Interviewer: The target is ribose-5-phosphate isomerase A from Nitrobacter hamburgensis.

Target sequence: MTLDALKRQAAARALEYVEDGMRLGLGTGSTAKHFVELLGERVRDGLKVVGVPTSEATRADAERCGIPLTTLDDLDRLDLTVDGADEIDPDLNLIKGGGGALLREKIVAAASERMIVIADETKWVAGLGRFPLPIEVIPFGLAATRRAIAEAFTKAGASGQMVVRKGPDGLAFVTDGGHWIFDAHLGQIPDASHLAGLLNPIPGVVEHGLFIGLARVAMLAGAQGIRVVERR

Starting nanobody sequence: EVQLLESGGGLVQPGGSLRLSCAASGRPISKLIMAWFRQAPGKERELVSEIGRFGYIIYADSVKGRFTISRDNSKNTLYLQMNSLKPEDTAVYYCNALVLRGFDEDSYWGQGTLVTVSS

This is the structural model for those sequences.
Amino acid sequence: MTLDALKRQAAARALEYVEDGMRLGLGTGSTAKHFVELLGERVRDGLKVVGVPTSEATRADAERCGIPLTTLDDLDRLDLTVDGADEIDPDLNLIKGGGGALLREKIVAAASERMIVIADETKWVAGLGRFPLPIEVIPFGLAATRRAIAEAFTKAGASGQMVVRKGPDGLAFVTDGGHWIFDAHLGQIPDASHLAGLLNPIPGVVEHGLFIGLARVAMLAGAQGIRVVERR
Amino acid sequence: EVQLLESGGGLVQPGGSLRLSCAASGRPISKLIMAWFRQAPGKERELVSEIGRFGYIIYADSVKGRFTISRDNSKNTLYLQMNSLKPEDTAVYYCNALVLRGFDEDSYWGQGTLVTVSS
């Protein structure tokens, strides 16, 4: 099985949990794109749902697939968010943001009663941090913000190089919110919840890729089928 | 509470065809996620194909284009049509049913049916 086929399998399993009348958060990235496409097929066959996209890319994909869309200004809560991840640990804490959409993804997930994370099995890790941690930052005062982030790493028992993410043109990648991303090469994060708590108060940090306590269920596709893991 | 009985296995020459059947009882298969798995000697059980309640179908890459999963809800039976069989398709084939209860999945397995592809 290719990784793409496994991603589609995970997305297809998550679709089994979508019910008529649901208000859905629509994730971003290659795995979430499979979910949007499959959901669109069911909508064209009569499924009644409404979606809130996590990125401009997802909004465009969902519109193309015929999924009715709304905003978090029109809704005060969502029933279910389905999204991917870059890493998933046994407590269902995540690293997300490889696709550059972490801010809206986190806002949408936090507004949801439940979040299902969908992934191929290679995303399951014993501890977070091998994937570089994305941290969304305001460009103003970047050097001061970088120093404060490095101090937070040290307090959390982590260290590593931070690199400003580049887009395909070689210039700084700009998020949907007009921000930049540091990719922090930490290798391991001993206490993800502690680090998240140290990062959020930093004035130049908008958000970060540590999704703590948001995912309720993981659906992991592998050669032996789908493994469904529920947070204890 | 779900019972599954596979049939249709046997010995076949390379390039041949077989159709496997899985008769289900206890619950309508239209309300279940149904799948075929296989296990070759000395190997882990692997997914061959899956069919969801809403008609999505997944195939392992090794069988795509050669195998076709289907179901007949009126007979409560799952099928696997296997064409262009190869020696590497030799395995015990298992029928699997998943009953969804919230995010809990109750898995039910048949006894398996042996498929041997050999000259």
């Amino acid at each position: 099985m290719t990784l793409d086929a496994l991603k589609r399998q995970a997305a297809a399993r998550a679709l089994e949990y979508v019910e008529d009348g649901m208000r859905l958060g629509l994730g971003t990235g290659s795995t979430a794109k499979h979910f949007v496409e499959l959901l669109g097929e069911r909508v064209r066959d009569g499924l009644k749902v409404v979606g809130v996209p996590t990125s401009e890319a997802t909004r465009a994909d969902a519109e193309r697939c015929g999924i009715p869309l709304t905003t978090l200004d029109d809704l005060d809560r969502l029933d279910l968010t389905v999204d991917g991840a870059d890493e998933i640990d046994p407590d269902l804490n995540l690293i997300k943001g490889g696709g550059g959409a972490l801010l809206r993804e986190k806002i949408v997930a936090a507004a949801s009663e439940r979040m299902i994370v969908i992934a191929d099995e290679t995303k399951w890790v014993a501890g977070l941090g091998r994937f570089p941690l994305p941290i969304e930052v305001i460009p103003f005062g970047l050097a001061a913000t970088r120093r404060a982030i490095a101090e937070a790493f040290t307090k959390a028992g982590a260290s590593g190089q931070m690199v400003v993410r580049k887009g395909p043109d070689g210039l700084a990648f700009v998020t949907d919110g007009g921000h930049w991303i540091f990719d922090a090469h930490l290798g391991q994060i001993p206490d993800a919840s502690h680090l998240a708590g140290l990062l959020n108060p930093i004035p130049g940090v908008v958000e970060h890729g540590l999704f703590i306590g948001l995912a309720r269920v993981a659906m992991l596709a592998g050669a032996q089928g789908i493994r469904v893991v529920e947070r204890r | 509470e779900v019972q599954l009985l596979e049939s249709g296995g046997g010995l076949v020459q390379p390039g041949g065809s077989l159709r496997l059947s899985c008769a289900a009882s206890g619950r309508p298969i239209s309300k279940l996620i149904m799948a075929w798995f296989r296990q070759a000697p000395g190997k882990e059980r692997e997914l061959v194909s899956e069919i969801g309640r809403f008609g999505y179908i997944i195939y392992a890459d090794s069988v795509k284009g050669r195998f076709t999963i289907s179901r007949d809800n009126s007979k409560n039976t799952l099928y696997l049509q296997m064409n262009s069989l190869k020696p590497e398709d030799t395995a015990v084939y298992y029928c699997n049913a998943l009953v969804l209860r919230g995010f809990d999945e109750d898995s039910y397995w048949g006894q398996g049916t042996l498929v041997t592809v050999s000259s």

Designer: The structures and binding effects described here, however plausible, are predicted rather than measured.

Interviewer: What happens with Y56K/F103D in the nanobody?

Designer: In the starting design, our reference, Y56 rests on target A12, and F103 in CDR3 lies against target Y17, R114, I116 and V217. The mutant is expected to be a much weaker binder. No reliable complex emerges. Charges probably suit these largely nonpolar contacts poorly, though the two effects cannot be separated.

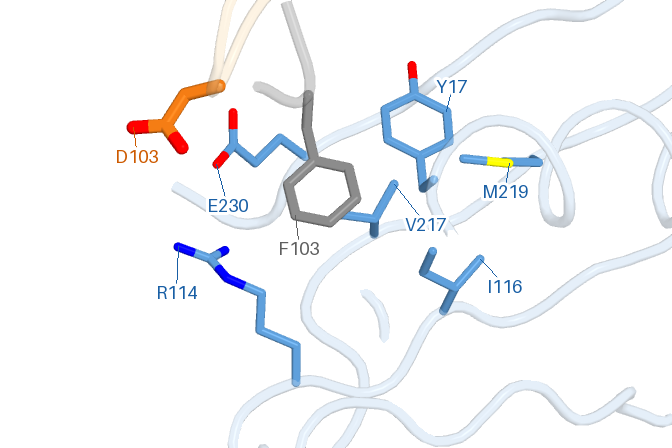
F103D near target Y17, R114, I116 and V217, with the old side chain gray, the new one orange and target residues blue. Dashes in these pictures mark polar contacts in a single prediction; a bond that most other predictions lack is treated as absent in the text.

Interviewer: And R53N, in CDR2?

Designer: R53 holds target E16 through a salt bridge and hydrogen bonds. The calculation disfavors the replacement. Asparagine keeps only the hydrogen bond from its own backbone, which suggests that arginine's reach and positive charge matter.

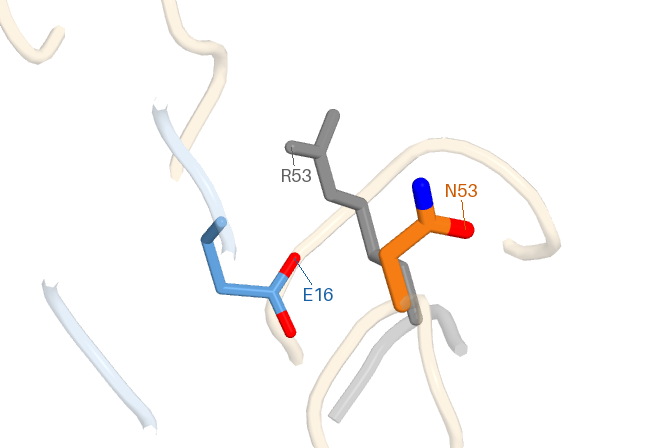
R53N beside target E16.

Interviewer: How does F54Y/Y59D compare?

Designer: F54 sits against target E16 and R42, while Y59 just grazes target M1. Predicted binding is essentially unchanged, so the reference stays. Y54 keeps the ring's contacts and adds target L15, and D59 remains peripheral, so both changes seem to be tolerated.

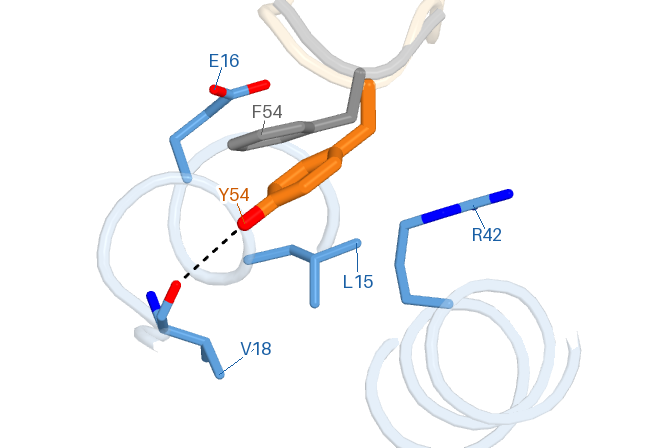
F54Y among target L15, E16, V18 and R42.

Interviewer: What about I33P, in CDR1?

Designer: I33 lies across target R13 and E16. With proline, the nanobody is expected to be a weaker binder. P33 still meets E16 but loses R13, and nearby CDR2 contacts shift. Isoleucine probably covers the nonpolar stems of these charged residues better.

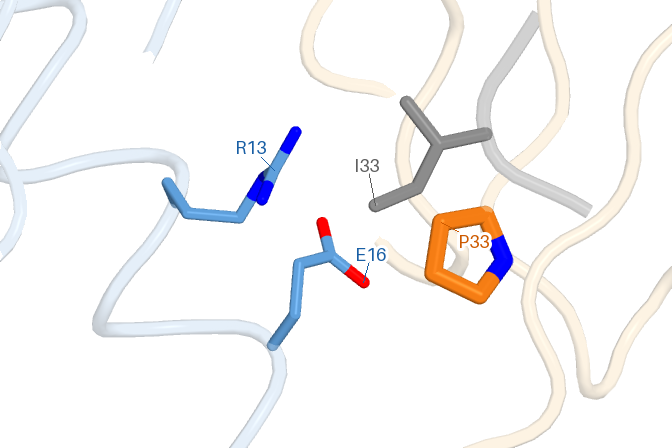
I33P next to target R13 and E16.

Interviewer: Suppose the mutant is I33W/F54Y/I58W/L100F.

Designer: Besides the contacts of I33 and F54, this involves I58 on target Q9 and L100 on target E16 and Y17. The combination is strongly disfavored by the calculation, which finds no dependable binding arrangement. Every side chain grows, so crowding is plausible, but no single replacement can be blamed.

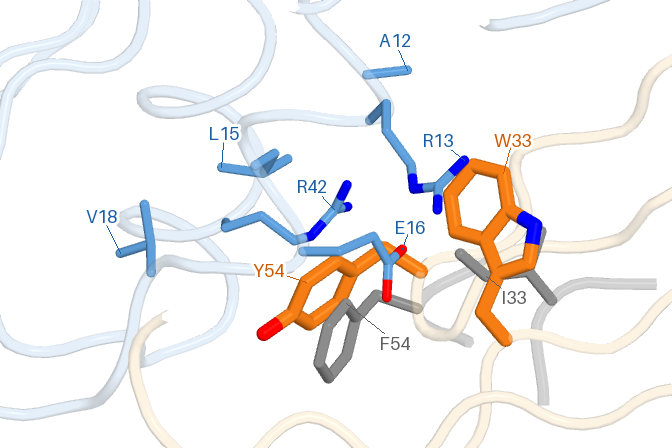
F54Y and I33W with target R13, L15, E16 and R42.

Interviewer: What does I33E/L100F do?

Designer: Both original residues touch target E16, with I33 also on target R13 and L100 on target Y17. A far weaker binder is expected. Its placement is uncertain, but the new glutamate may repel E16, and phenylalanine may fit poorly.

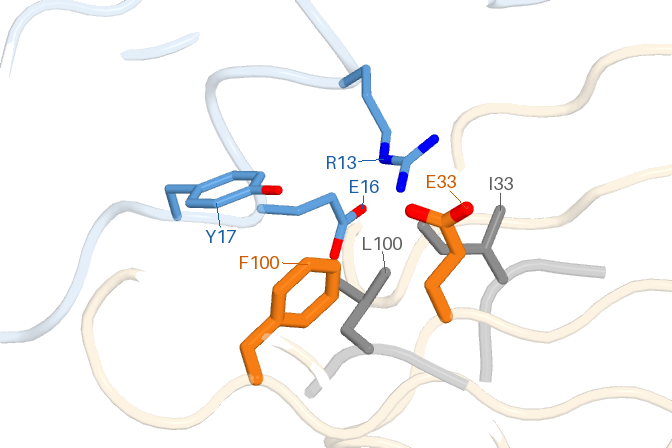
I33E and L100F around target R13, E16 and Y17.

Interviewer: And I58N/L98Q?

Designer: I58 leans on target Q9, and L98 only brushes target R13. This pair is disfavored by the calculation. Yet N58 gains a hydrogen bond to Q9, and Q98 gains one to R13. The contacts alone do not explain the result; perhaps those bonds fail to repay the cost of taking polar groups out of water.

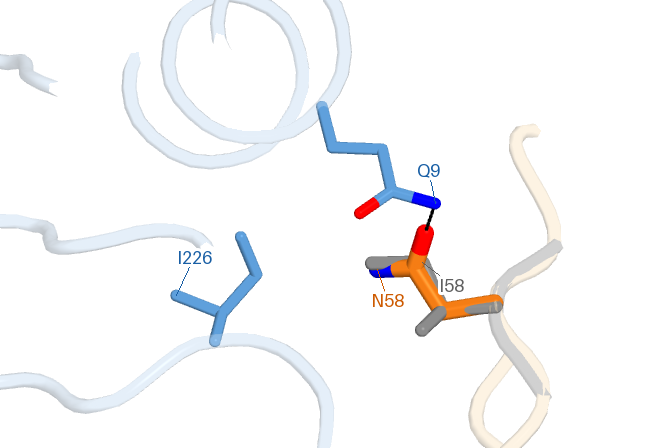
I58N with target Q9 and I226.

Interviewer: How about E105Y, in CDR3?

Designer: E105 forms a salt bridge with target R13 and a hydrogen bond with target Y17. The mutant is expected to bind more weakly. Tyrosine makes no lasting contact with the target, so losing the carboxylate's interactions is the likely cost.

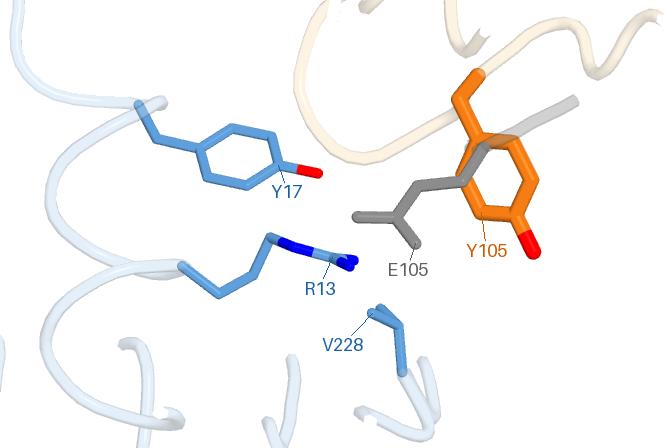
E105Y near target R13, Y17 and V228.

Interviewer: What comes of I33R/Y56L?

Designer: I33 contacts target R13 and E16, and Y56 contacts target A12. The calculation heavily disfavors this mutant and gives it no trustworthy pose. Arginine might crowd or repel R13, though the leucine's share is unknown.

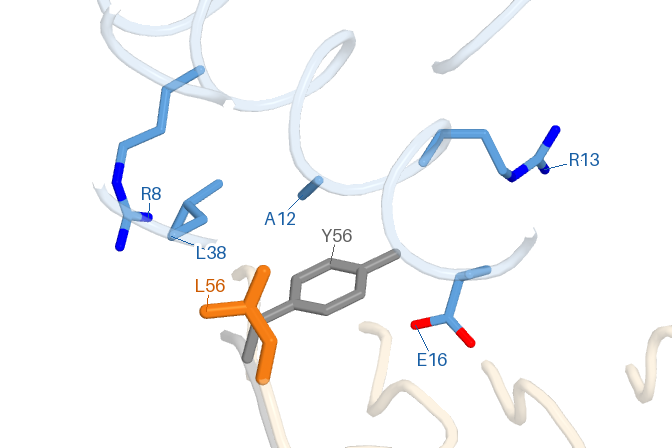
Y56L with target R8, A12, R13, E16 and L38.

Interviewer: And Y56I by itself?

Designer: This removes the tyrosine resting on target A12. The result is expected to be a stronger binder and becomes the reference. I56 nestles against target L15, L38, E41 and R42, where a compact, branched hydrophobic group probably suits the leucines. Contacts shift elsewhere too: binder L47 gains target M1 and Q9, while binder L100 loses target Y17.

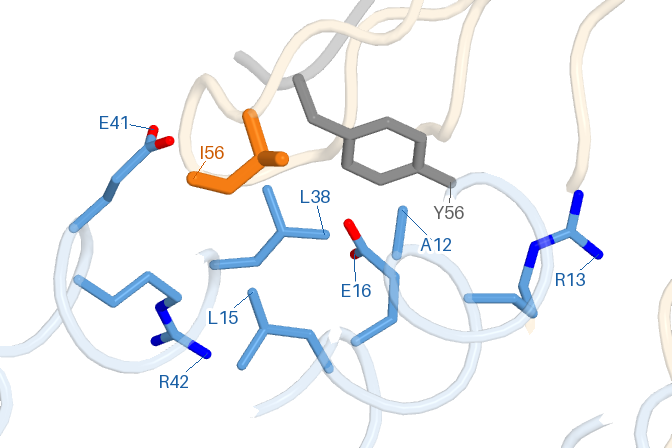
Y56I among target A12, L15, L38, E41 and R42.

Interviewer: On that background, what about F54Y/I58S/L98A/D104G?

Designer: In the reference, F54 touches target R42, I58 touches target R8, Q9 and A12, and L98 skims target R13. D104 sits near target E230, another negative charge. The calculation favors the mutant, and all four replacements carry forward.

Y54 stays on R42, S58 makes only glancing contact, and A98 has no persistent partner. The backbone of G104 hydrogen-bonds to target Y17 and E230, and binder L100 regains Y17. Relief of charge repulsion is a reasonable explanation, but no mutant isolates it.

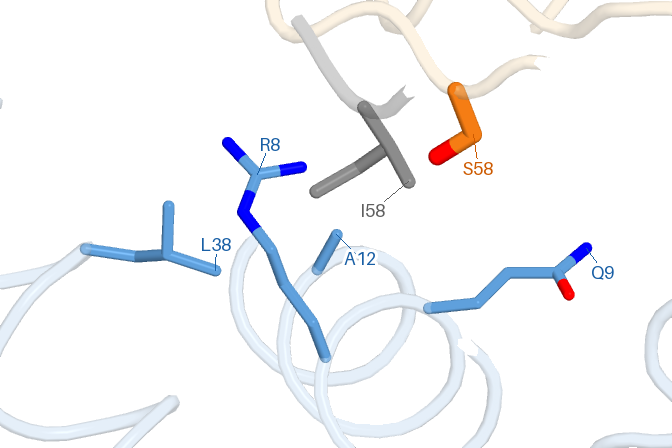
I58S beside target R8, Q9, A12 and L38.

Interviewer: How does F103W/G104S fare?

Designer: F103 now lies on target R114 and V217, and G104 makes those backbone bonds. A stronger binder is expected, so this becomes the reference. W103 spreads across target Y17, L80, R114 and I116, while S104 loses the bonds and scarcely meets the target. The larger ring may cover this mostly hydrophobic patch well enough to outweigh that loss, although the replacements come together.

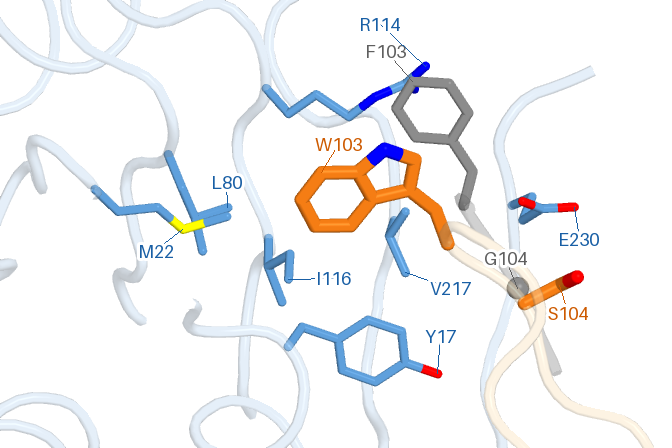
F103W and G104S with target Y17, L80, R114, I116, V217 and E230.

Interviewer: What about I33N/E50D/G52H/W103F?

Designer: I33 covers target R13 and E16, E50 makes a salt bridge to R13, G52 lies just within reach of E16, and W103 occupies the patch around target I116. The set is sharply disfavored by the calculation. Without a credible bound structure, the reasons are guesses: aspartate may fall short of R13, histidine may lack room, and positions 33 and 103 may lose packing.

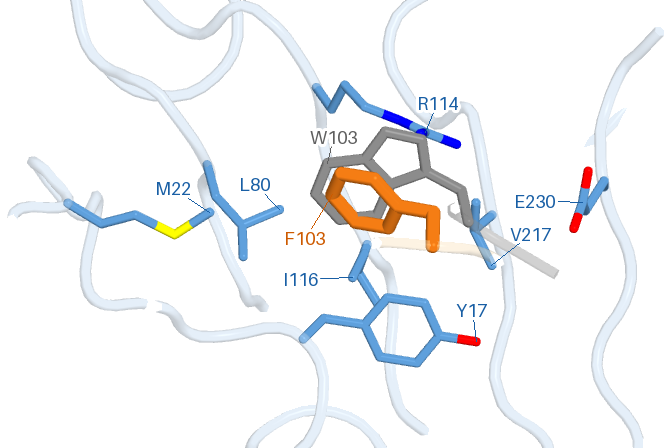
W103F against target Y17, L80, R114 and I116.

Interviewer: And E105D?

Designer: E105 rests against target R13, Y17 and V228, with its salt bridge to R13 and hydrogen bond to Y17. The aspartate version is expected to be a weaker binder. It retains the salt bridge but loses the packing and that hydrogen bond, so length appears to matter as well as charge.

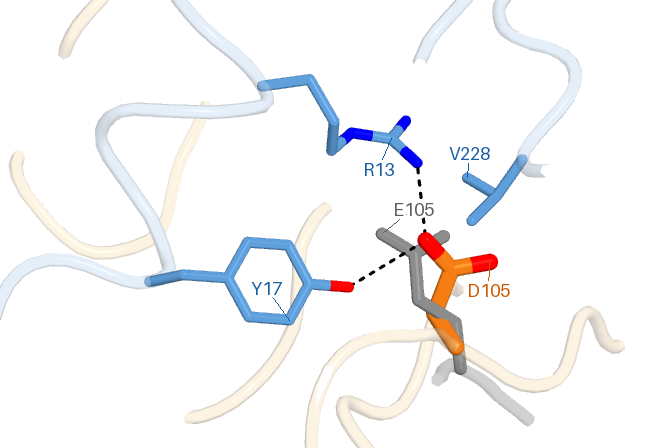
E105D beside target R13, Y17 and V228.

Interviewer: What happens with Y54R/I57T/W103F/S104D?

Designer: Y54 leans on target R42, the backbone of I57 bonds to target R8, W103 covers its patch, and S104 lightly touches target Y17 and E230. This mutant is expected to be a far weaker binder.

R54 gains a backbone hydrogen bond to R42 but brings like charges together. T57 keeps the bond to R8, F103 trades target L80 for V217, and D104 only grazes Y17. Repulsion and the smaller ring could both contribute.

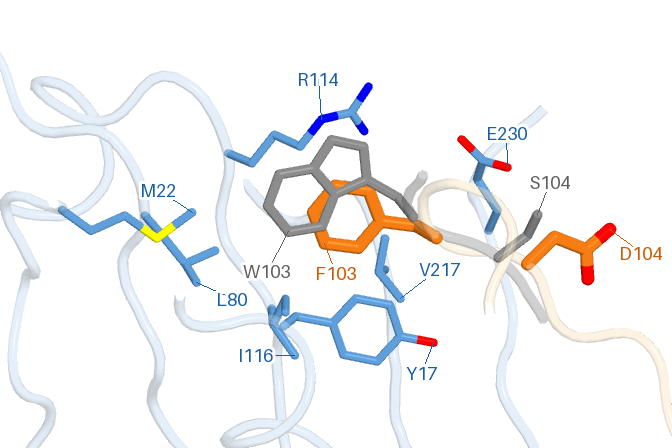
W103F and S104D near target Y17, L80, R114, I116, V217 and E230.

Interviewer: Which design comes out best overall?

Designer: The one carrying F54Y/Y56I/I58S/L98A/F103W/D104S relative to the start. It is expected to be a much stronger binder than the starting nanobody, and its interface is modelled with confidence.

Final sequence: EVQLLESGGGLVQPGGSLRLSCAASGRPISKLIMAWFRQAPGKERELVSEIGRYGIISYADSVKGRFTISRDNSKNTLYLQMNSLKPEDTAVYYCNAAVLRGWSEDSYWGQGTLVTVSS

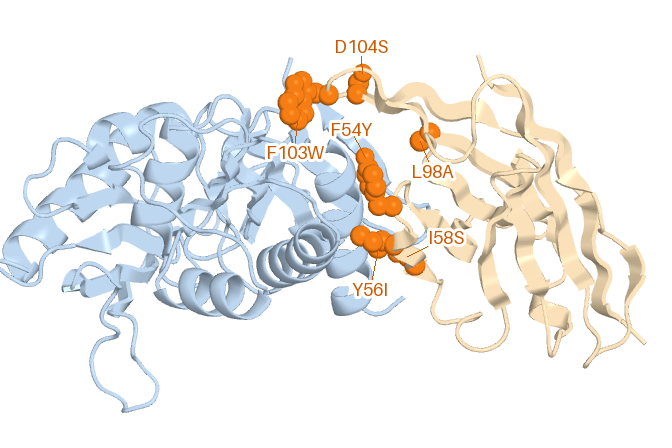
The final complex, with the target pale blue, the binder pale orange and side chains that differ from the start as orange spheres.

Interviewer: So what does this target want from a binder?

Designer: The predictions favor complementary charges around target R13 and E16: binder E50 and E105 for the arginine, and binder R53 for the glutamate. Position 105 does best with glutamate, which also reaches target Y17. Binder I33 and L100 supply aliphatic packing beside these pairs.

Around that core, they favor a branched hydrophobic isoleucine at binder position 56, near target L38, and tryptophan at 103, paired with serine at 104, over target Y17, L80, R114 and I116. Binder position 54 accepts phenylalanine or tyrosine against target R42, and small residues at 58 and 98 are tolerated in the favored combination.

They argue against replacing binder I33, since every mutant that does so is disfavored, and against shortening R53 or E105. More tentatively, because the evidence comes from combined replacements, they discourage charges at 56 and 103, a positive residue facing target R42, an acidic one near target E230, and enlarging several interface residues at once. An added hydrogen bond is not enough to ensure better predicted binding.